# Minibinder changes against GroES

The site on GroES, a co-chaperone from Betaproteobacteria, poses a mixed chemical problem. Hydrophobic strand residues lie among charged side chains and a loop with exposed backbone, so a binder has to cover nonpolar surface without stranding polar groups. All structures and binding effects described here are computed predictions, not measurements.

Target sequence: MKLRPLHDRLVIKRLDEVLAVGNGKILEDGKVRALDVKVGDKVLFGKYSGQTVKVDGDELLVLREDDVMAVIA

Starting binder: STRMVLETALEFAEDVVEDFEAGRPPPPAYAWIKTREDLREQLKLWLEIMEKVERREELSESQREMVERARRIVRDFAQ

Computed backbone of the complex, before any changes:
């Protein structure tokens, strides 16, 4: 089963790695801005941020872009 | 900010190790951490984050101390 995050949400797997990203943030004018985080990035976030989801036995985390403090390059 | 990144990574390392050694469950975001090896991998990642910051920015004495504390945690736990 594949989890597809909507809009400004992203999915994090073990070791803080971005597994999937939404199509982008819907701005006040209705336009969509692509997220500043991409699949494969390692990210720093608040340890109680987001919502945990179990998919096929894997513990995944769904965050909003705004929950991300930093991307590790 | 630089200080926020360092403080956050160090706090996570300290808290998760404390929970693990006490037999308490990790925070929900880290529920995948089941074994000592799982924790060792995550600790190394948090230290790597702090070391990248150390290499890219001029750190204050207190910020350098945070990195050194994280190094000690990883050395004692993950080696």
């Amino acid at each position: 089963m594949k989890l597809r995050p909507l809009h400004d949400r992203l999915v994090i797997k073990r070791l803080d790695e971005v597994l999937a990203v939404g199509n982008g943030k819907i701005l006040e004018d209705g336009k969509v801005r692509a997220l500043d985080v991409k699949v494969g990035d390692k990210v720093l976030f608040g340890k109680y941020s987001g919502q945990t989801v179990k998919v096929d036995g894997d513990e995944l985390l769904v965050l909003r872009e705004d929950d991300v403090m930093a991307v590790i390059a | 900010s630089t200080r926020m990144v360092l403080e956050t990574a160090l706090e996570f390392a300290e808290d998760v190790v404390e929970d693990f050694e006490a037999g308490r469950p990790p925070p929900p975001a880290y529920a995948w951490i089941k074994t000592r090896e799982d924790l060792r991998e995550q600790l190394k990642l948090w230290l790597e984050i702090m070391e990248k910051v150390e290499r890219r920015e001029e750190l204050s004495e207190s910020q350098r101390e945070m990195v050194e504390r994280a190094r000690r945690i990883v050395r004692d736990f993950a080696q």

The 79-residue binder meets GroES with its first two helices and the loop between them. Every change is in the binder, and each mutant is compared with the parent sequence, the best design up to that point.

## Phenylalanine 12 to glutamine, glutamate 41 to lysine, leucine 45 to threonine

Phe12, in helix 1, lies against target Phe45, Gly46 and Lys47. In helix 2, Glu41 pairs with target Arg14, and Leu45 touches target Leu15 and Asp16. Together the changes boost predicted affinity, and this mutant becomes the parent sequence.

Gln12 hydrogen-bonds to the backbone of target Phe45 and Lys47, Lys41 rests on target Leu15, and Thr45 on target Asp16. Satisfying exposed backbone may outweigh the loss of the salt bridges from binder Glu41 and Asp38 to target Arg14.

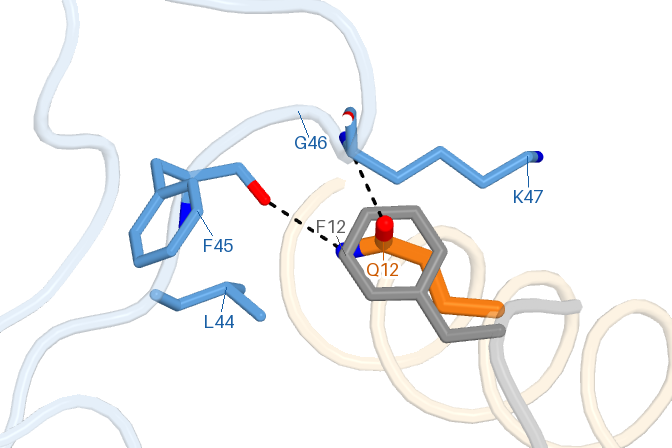
Phenylalanine 12 to glutamine beside target Leu44 through Lys47, with the old side chain gray, the new one orange and target residues blue. These views use one predicted model apiece and draw its polar contacts as dashes; the description keeps to bonds found in a majority of the models.

## Tyrosine 30 to methionine, glutamate 48 to leucine, arginine 56 to leucine

Loop residue Tyr30 hydrogen-bonds to target Asp16 and covers target Phe45 and Lys47, while Glu48 and Arg56 have no lasting contact. In predicted binding, the mutant is on par with the parent sequence, which stays.

Met30 reaches only target Lys47, and neither leucine engages. The contacts do not explain why losing the ring costs so little.

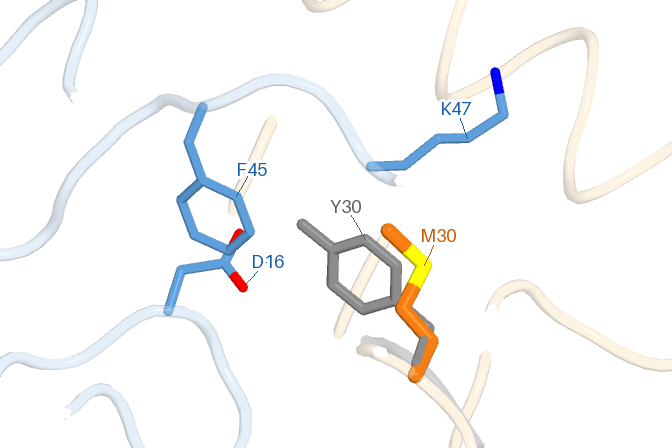
Tyrosine 30 to methionine near target Asp16, Phe45 and Lys47.

## Valine 5 to isoleucine, proline 27 to isoleucine, threonine 45 to tyrosine

Val5 touches target Leu44 and Ala70, Pro27 target Lys47 and Tyr48, and Thr45 target Asp16. The mutant is expected to fall short of the parent sequence in binding.

Tyr45 extends to target Lys42, but Ile5 leaves target Ala70 and Ile27 leaves target Tyr48. Binder Gln12 also loses its bond to the target Lys47 backbone, so the bulkier residues may shift the binder.

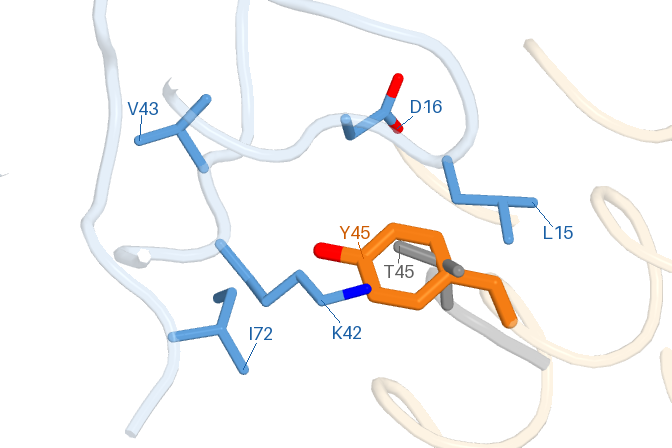
Threonine 45 to tyrosine near target Leu15, Asp16, Lys42, Val43 and Ile72.

## Valine 5 to isoleucine, alanine 9 to glycine, alanine 31 to valine

Val5 sits on target Leu44 and Ala70, while Ala9 grazes target Leu44 and Ala31 target Glu59. The model leaves affinity about where it was, so the parent sequence stands.

Ile5 keeps valine's partners, Gly9 loses touch, and Val31 leans on target Glu59. These modest changes seem to preserve the fit.

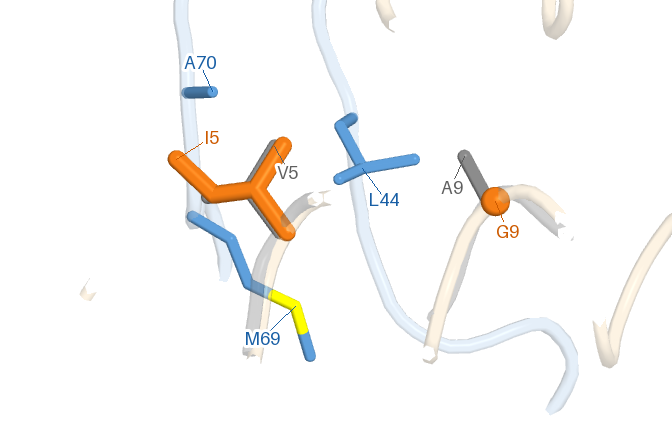
Valine 5 to isoleucine and alanine 9 to glycine near target Leu44, Met69 and Ala70.

## Tyrosine 30 to asparagine, alanine 31 to lysine, glutamine 42 to valine

Tyr30 and Gln42 both hydrogen-bond to target Asp16, and Ala31 brushes target Glu59. The changes severely compromise predicted affinity.

No reliable complex emerges. Removing both donors may leave the target carboxylate without a partner.

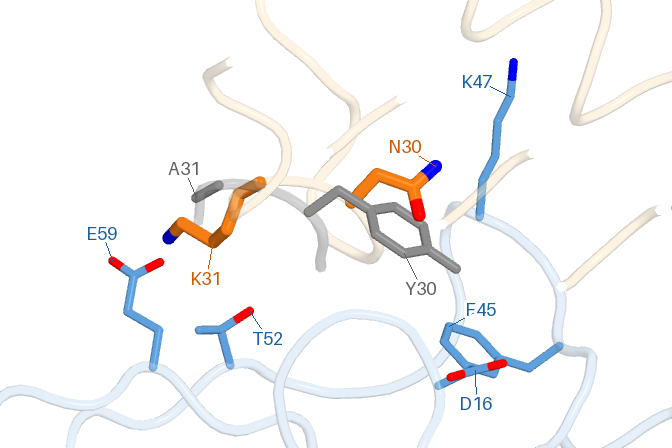
Tyrosine 30 to asparagine and alanine 31 to lysine near target Asp16, Phe45, Lys47, Thr52 and Glu59.

## Alanine 9 to serine, alanine 29 to lysine, alanine 31 to serine

Ala29 rests on target Leu61, while Ala9 and Ala31 skim target Leu44 and Glu59, respectively. In predicted binding, the mutant is far inferior to the parent sequence.

Its placement is uncertain. A long, charged lysine plausibly fits poorly where a methyl group meets leucine, though the serines may contribute.

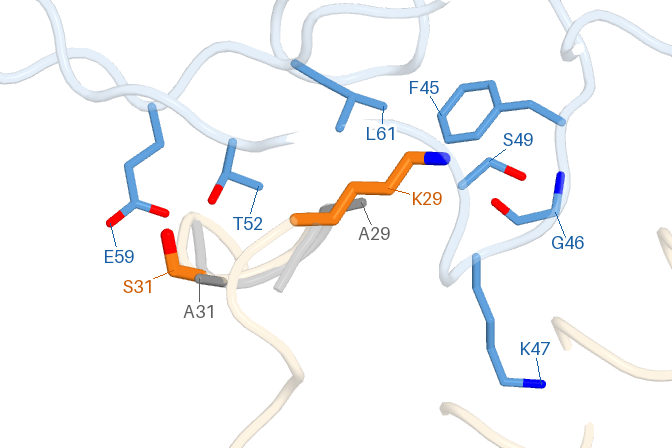
Alanine 29 to lysine and alanine 31 to serine, overlaid on the parent's pose near target Phe45, Lys47, Glu59 and Leu61.

## Valine 5 to leucine, glutamine 12 to leucine, alanine 31 to proline

Val5 contacts target Leu44 and Ala70, Gln12 bonds to the target loop backbone, and Ala31 just reaches target Glu59. The mutant is expected to roughly equal the parent sequence in binding and is not adopted.

Leu5 keeps valine's contacts, and Pro31 meets target Thr52 and Glu59. Leu12 cannot make glutamine's hydrogen bonds, and binder Tyr30 leaves target Asp16. A new backbone bond from binder Ala29 to target Lys47 may compensate.

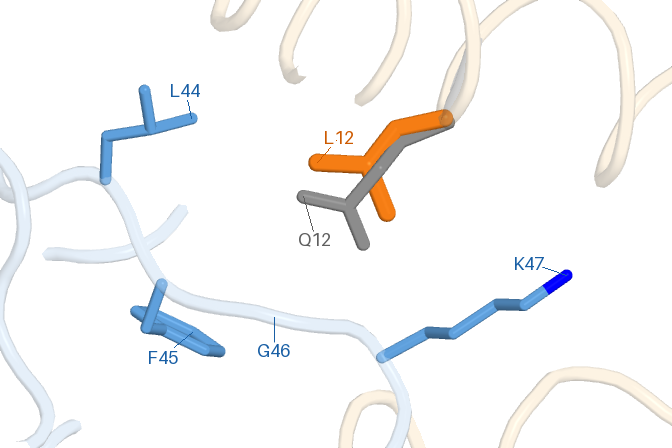
Glutamine 12 to leucine beside target Leu44 through Lys47.

## Glutamine 12 to phenylalanine, proline 27 to valine, tryptophan 32 to isoleucine

Gln12 and Pro27 engage the target loop around Lys47, and Trp32 covers target Arg14 and Leu15. The model suggests much lower affinity than before.

It finds no dependable pose. Losing backbone bonds, proline's rigidity and a broad ring together may be too much.

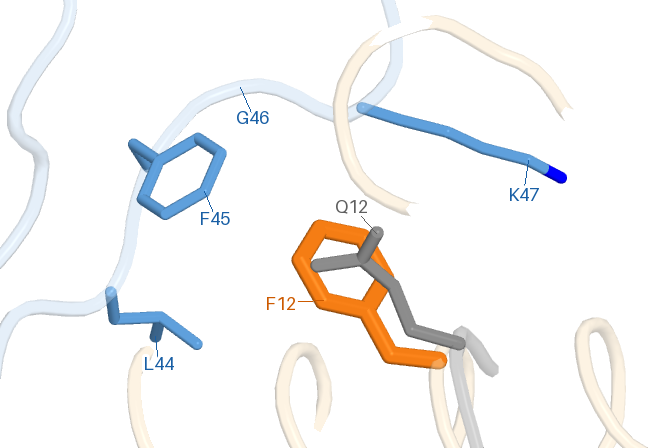
Glutamine 12 to phenylalanine beside target Leu44 through Lys47.

## Methionine 4 to lysine, proline 27 to asparagine, glutamate 48 to lysine

Met4 touches target Met69, Pro27 touches target Lys47 and Tyr48, and Glu48 is free of the target. The changes spare predicted affinity, and the parent sequence remains.

Lys4 still meets target Met69, Asn27 keeps target Tyr48, and Lys48 grazes target Ile72. These positions appear to accept polar residues.

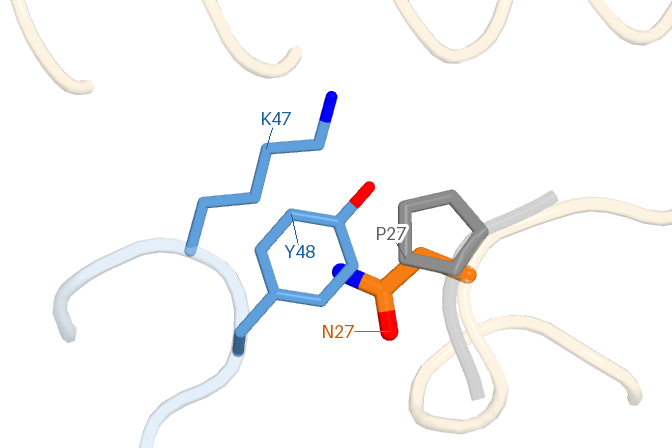
Proline 27 to asparagine near target Lys47 and Tyr48.

## Aspartate 15 to tryptophan, proline 27 to aspartate, tyrosine 30 to glutamine

Asp15 forms a salt bridge with target Lys47, which Pro27 and Tyr30 also touch. The mutant presumably binds less well than the parent sequence, according to the model.

Trp15 lies against that lysine, Asp27 bonds to the target Tyr48 backbone, and Gln30 scarcely reaches target Phe45. Binder Asp19 takes over the salt bridge, but this apparently cannot offset the losses, including Gln12's bond to target Lys47.

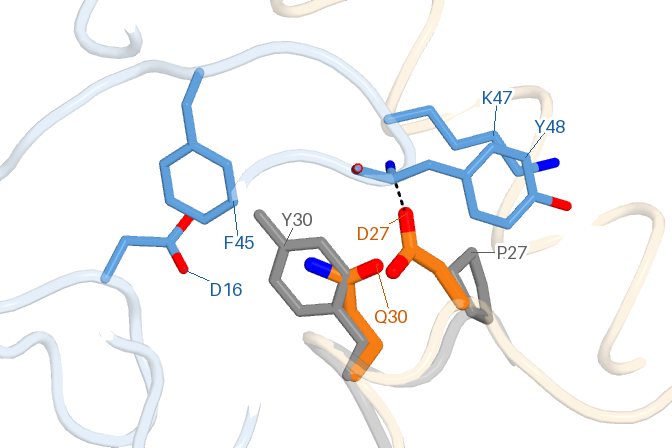
Proline 27 to aspartate and tyrosine 30 to glutamine near target Asp16, Phe45, Lys47 and Tyr48.

## Glutamine 12 to phenylalanine, tryptophan 32 to isoleucine, isoleucine 49 to valine

Gln12 bonds to the target backbone, Trp32 covers target Arg14 and Leu15, and Ile49 spans target Leu44 and Ile72. The mutant is expected to fall far short of the parent sequence in binding.

Phe12 packs without hydrogen bonding, Ile32 misses target Leu15, and Val49 misses target Leu44. Both mutants combining Phe12 with Ile32 fare badly. Since the starting design docks with Phe12, losing tryptophan is a reasonable suspect.

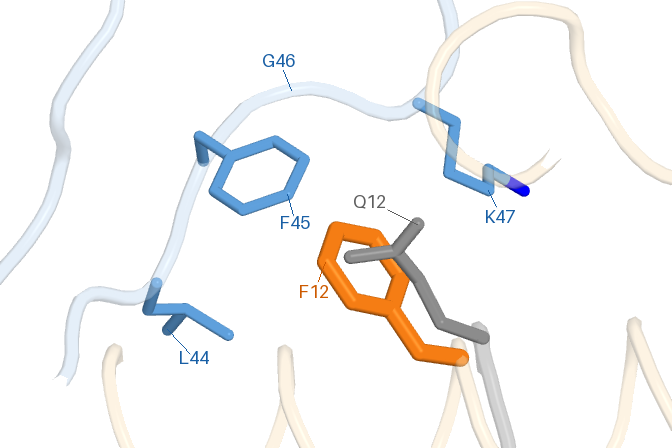
Glutamine 12 to phenylalanine near target Leu44, Phe45, Gly46 and Lys47.

## Lysine 41 to glutamate, glutamine 42 to valine, glutamate 48 to lysine

Lys41 rests on target Leu15, Gln42 bonds to target Asp16, and Glu48 has no steady partner. The model suggests far lower affinity.

No trustworthy pose results. Lys48 is tolerated earlier and Glu41 occurs in the starting design, which points to Val42, shared with another mutant lacking a clear pose.

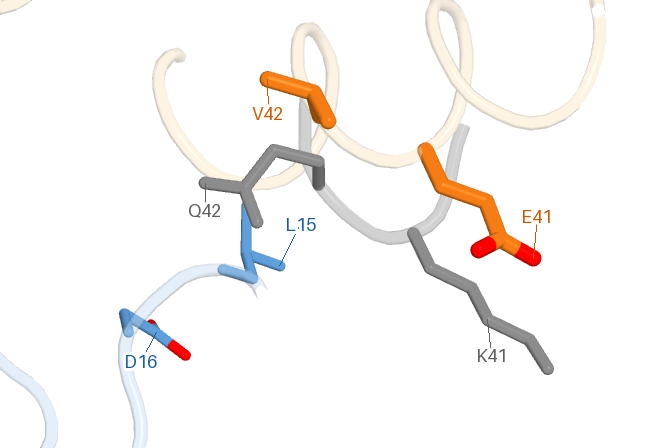
Glutamine 42 to valine and lysine 41 to glutamate near target Leu15 and Asp16.

## Valine 5 to tyrosine, alanine 29 to valine, glutamate 48 to asparagine

Val5 touches target Leu44 and Ala70, Ala29 touches target Leu61, and Glu48 stays clear. The changes compromise predicted affinity.

Tyr5 loses target Leu44 and Asn48 remains unengaged. Val29 adds target Phe45 and Lys47, but binder Tyr30 loses that phenylalanine, suggesting crowding in the loop.

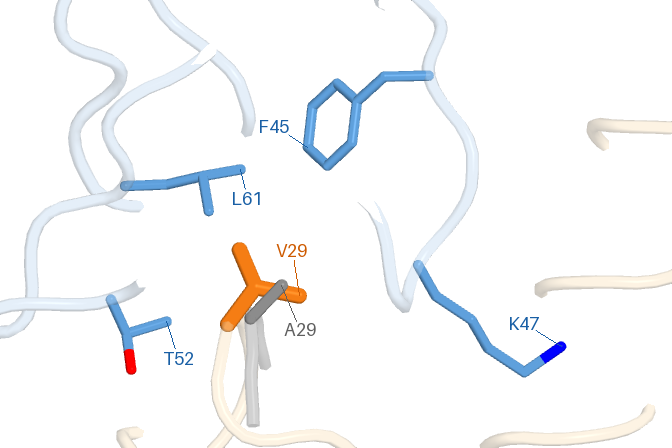
Alanine 29 to valine near target Phe45, Lys47, Thr52 and Leu61.

## Methionine 4 to glutamate, valine 16 to phenylalanine, glutamate 58 to glycine

Met4 contacts target Met69, whereas Val16 and Glu58 have no regular contact. In predicted binding the mutant is superior, and it becomes the parent sequence.

Glu4 only grazes target Met69, and Gly58 stays off the target. Phe16 now lies against target Lys47, which might help, although no change is tested alone.

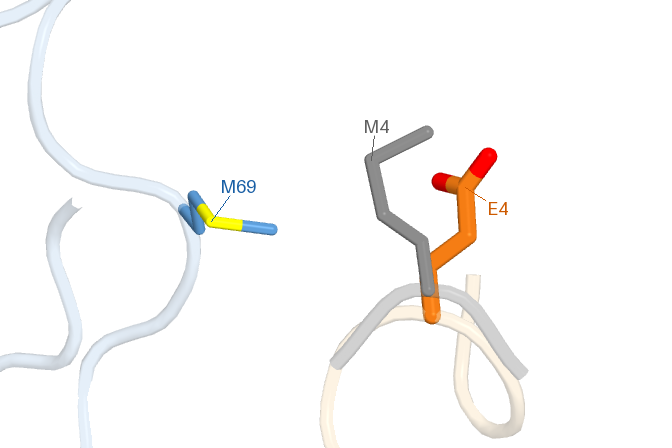
Methionine 4 to glutamate near target Met69.

## Threonine 8 to phenylalanine, proline 27 to valine, tyrosine 30 to lysine

Thr8 sits on target Leu44 and Met69, Pro27 on target Lys47 and Tyr48, and Tyr30 bonds to target Asp16. The mutant is expected to trail the parent sequence in binding.

Phe8 adds target Phe45, Val27 loses target Tyr48, and Lys30 forms a salt bridge with target Asp16. Binder Val5 loses its contacts, perhaps because the new ring props helix 1 away.

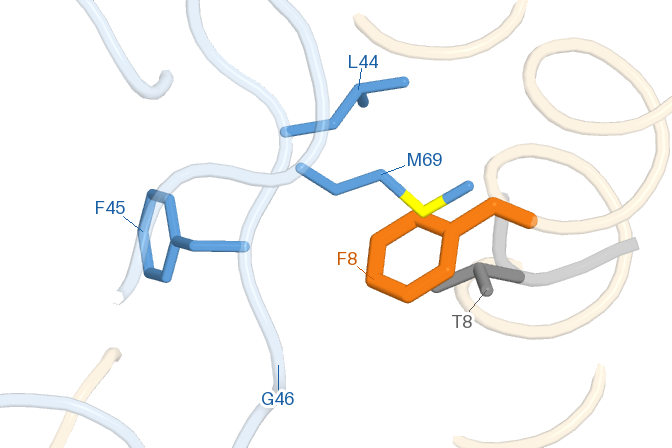
Threonine 8 to phenylalanine near target Leu44, Phe45, Gly46 and Met69.

## Phenylalanine 16 to alanine, leucine 39 to valine, lysine 52 to methionine

Phe16 touches target Lys47, and Leu39 has no steady contact. Lys52 lies on target Ile72 and bonds to the target Ala73 backbone. The model suggests higher affinity, making this mutant the parent sequence.

Ala16 and Val39 stay off the target, so the Phe16 ring is evidently dispensable. Met52 gives up the hydrogen bond but may better suit hydrophobic target Ile72. The binder loop also gains backbone bonds, from Pro28 to target Thr52 and from Trp32 to target Glu59.

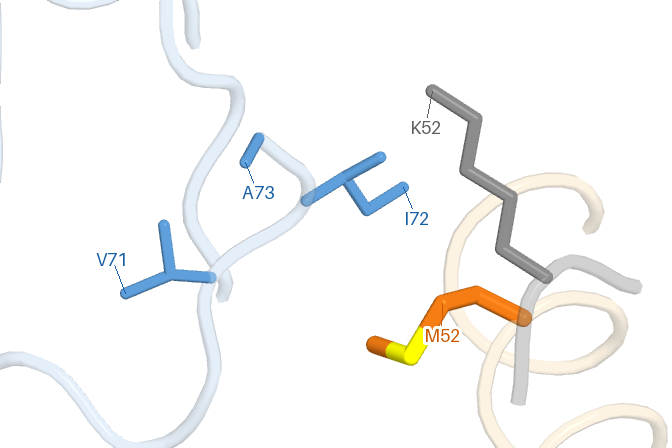
Lysine 52 to methionine near target Val71, Ile72 and Ala73.

## Aspartate 15 to glutamate, proline 27 to leucine, glutamine 42 to threonine

Asp15 pairs with target Lys47, Pro27 touches target Lys47 and Tyr48, and Gln42 bonds to target Asp16. The changes compromise predicted affinity.

Glu15 keeps the salt bridge, but Leu27 loses target Tyr48 and Thr42 seems too short to bond to the aspartate. Binder Val5 and Thr8 also leave target Leu44.

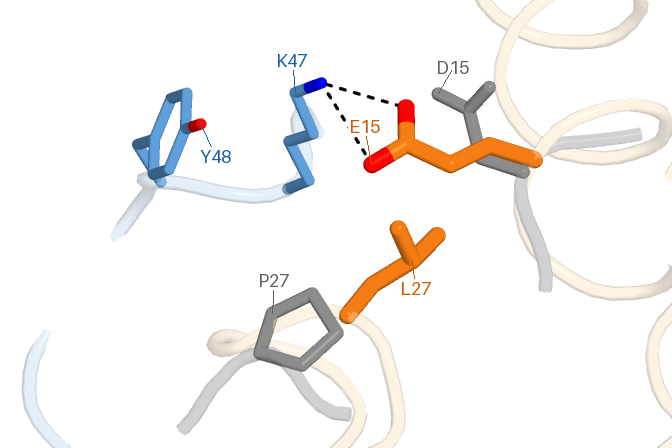
Proline 27 to leucine and aspartate 15 to glutamate near target Lys47 and Tyr48.

## The resulting design

The best design carries Glu4, Gln12, Ala16, Val39, Lys41, Thr45, Met52 and Gly58. It is predicted to bind far better than the starting design, with a confidently modelled interface.

Final binder: STREVLETALEQAEDAVEDFEAGRPPPPAYAWIKTREDVRKQLKTWLEIMEMVERREGLSESQREMVERARRIVRDFAQ

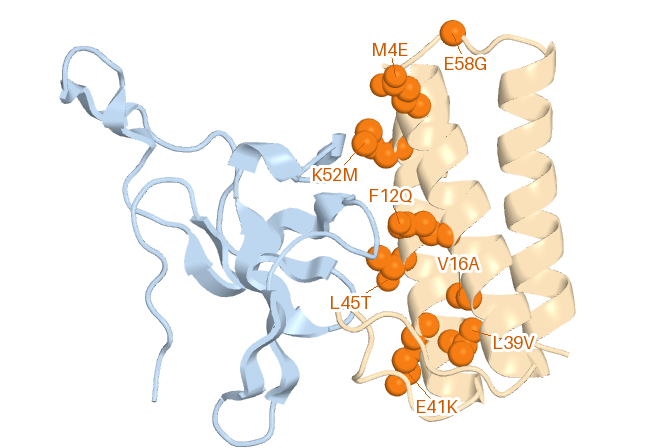
The whole final complex, with the target pale blue, the binder pale orange and side chains that differ from the start as orange spheres.

## What the predictions favor

Changes come in groups, so these preferences are inferences. Around the target loop, the predictions favor binder Gln12 for backbone hydrogen bonds and an acid at position 15 for target Lys47. Target Asp16 is best served by binder Gln42, supported by Tyr30, which methionine can replace.

The hydrophobic patch of target Leu44, Met69, Ala70 and Ile72 suits an aliphatic residue at binder position 5, a small Thr8, and Ile49 and Met52. In the binder loop, the predictions favor proline or asparagine at 27, a small Ala29 against target Leu61, and the broad Trp32 over target Arg14 and Leu15.

Changes to avoid, each seen only in mutants predicted to bind worse, are aromatic rings at binder positions 5, 8 and 45, branched hydrophobic residues at 27, larger residues at 29, isoleucine at 32 and shorter side chains at 42.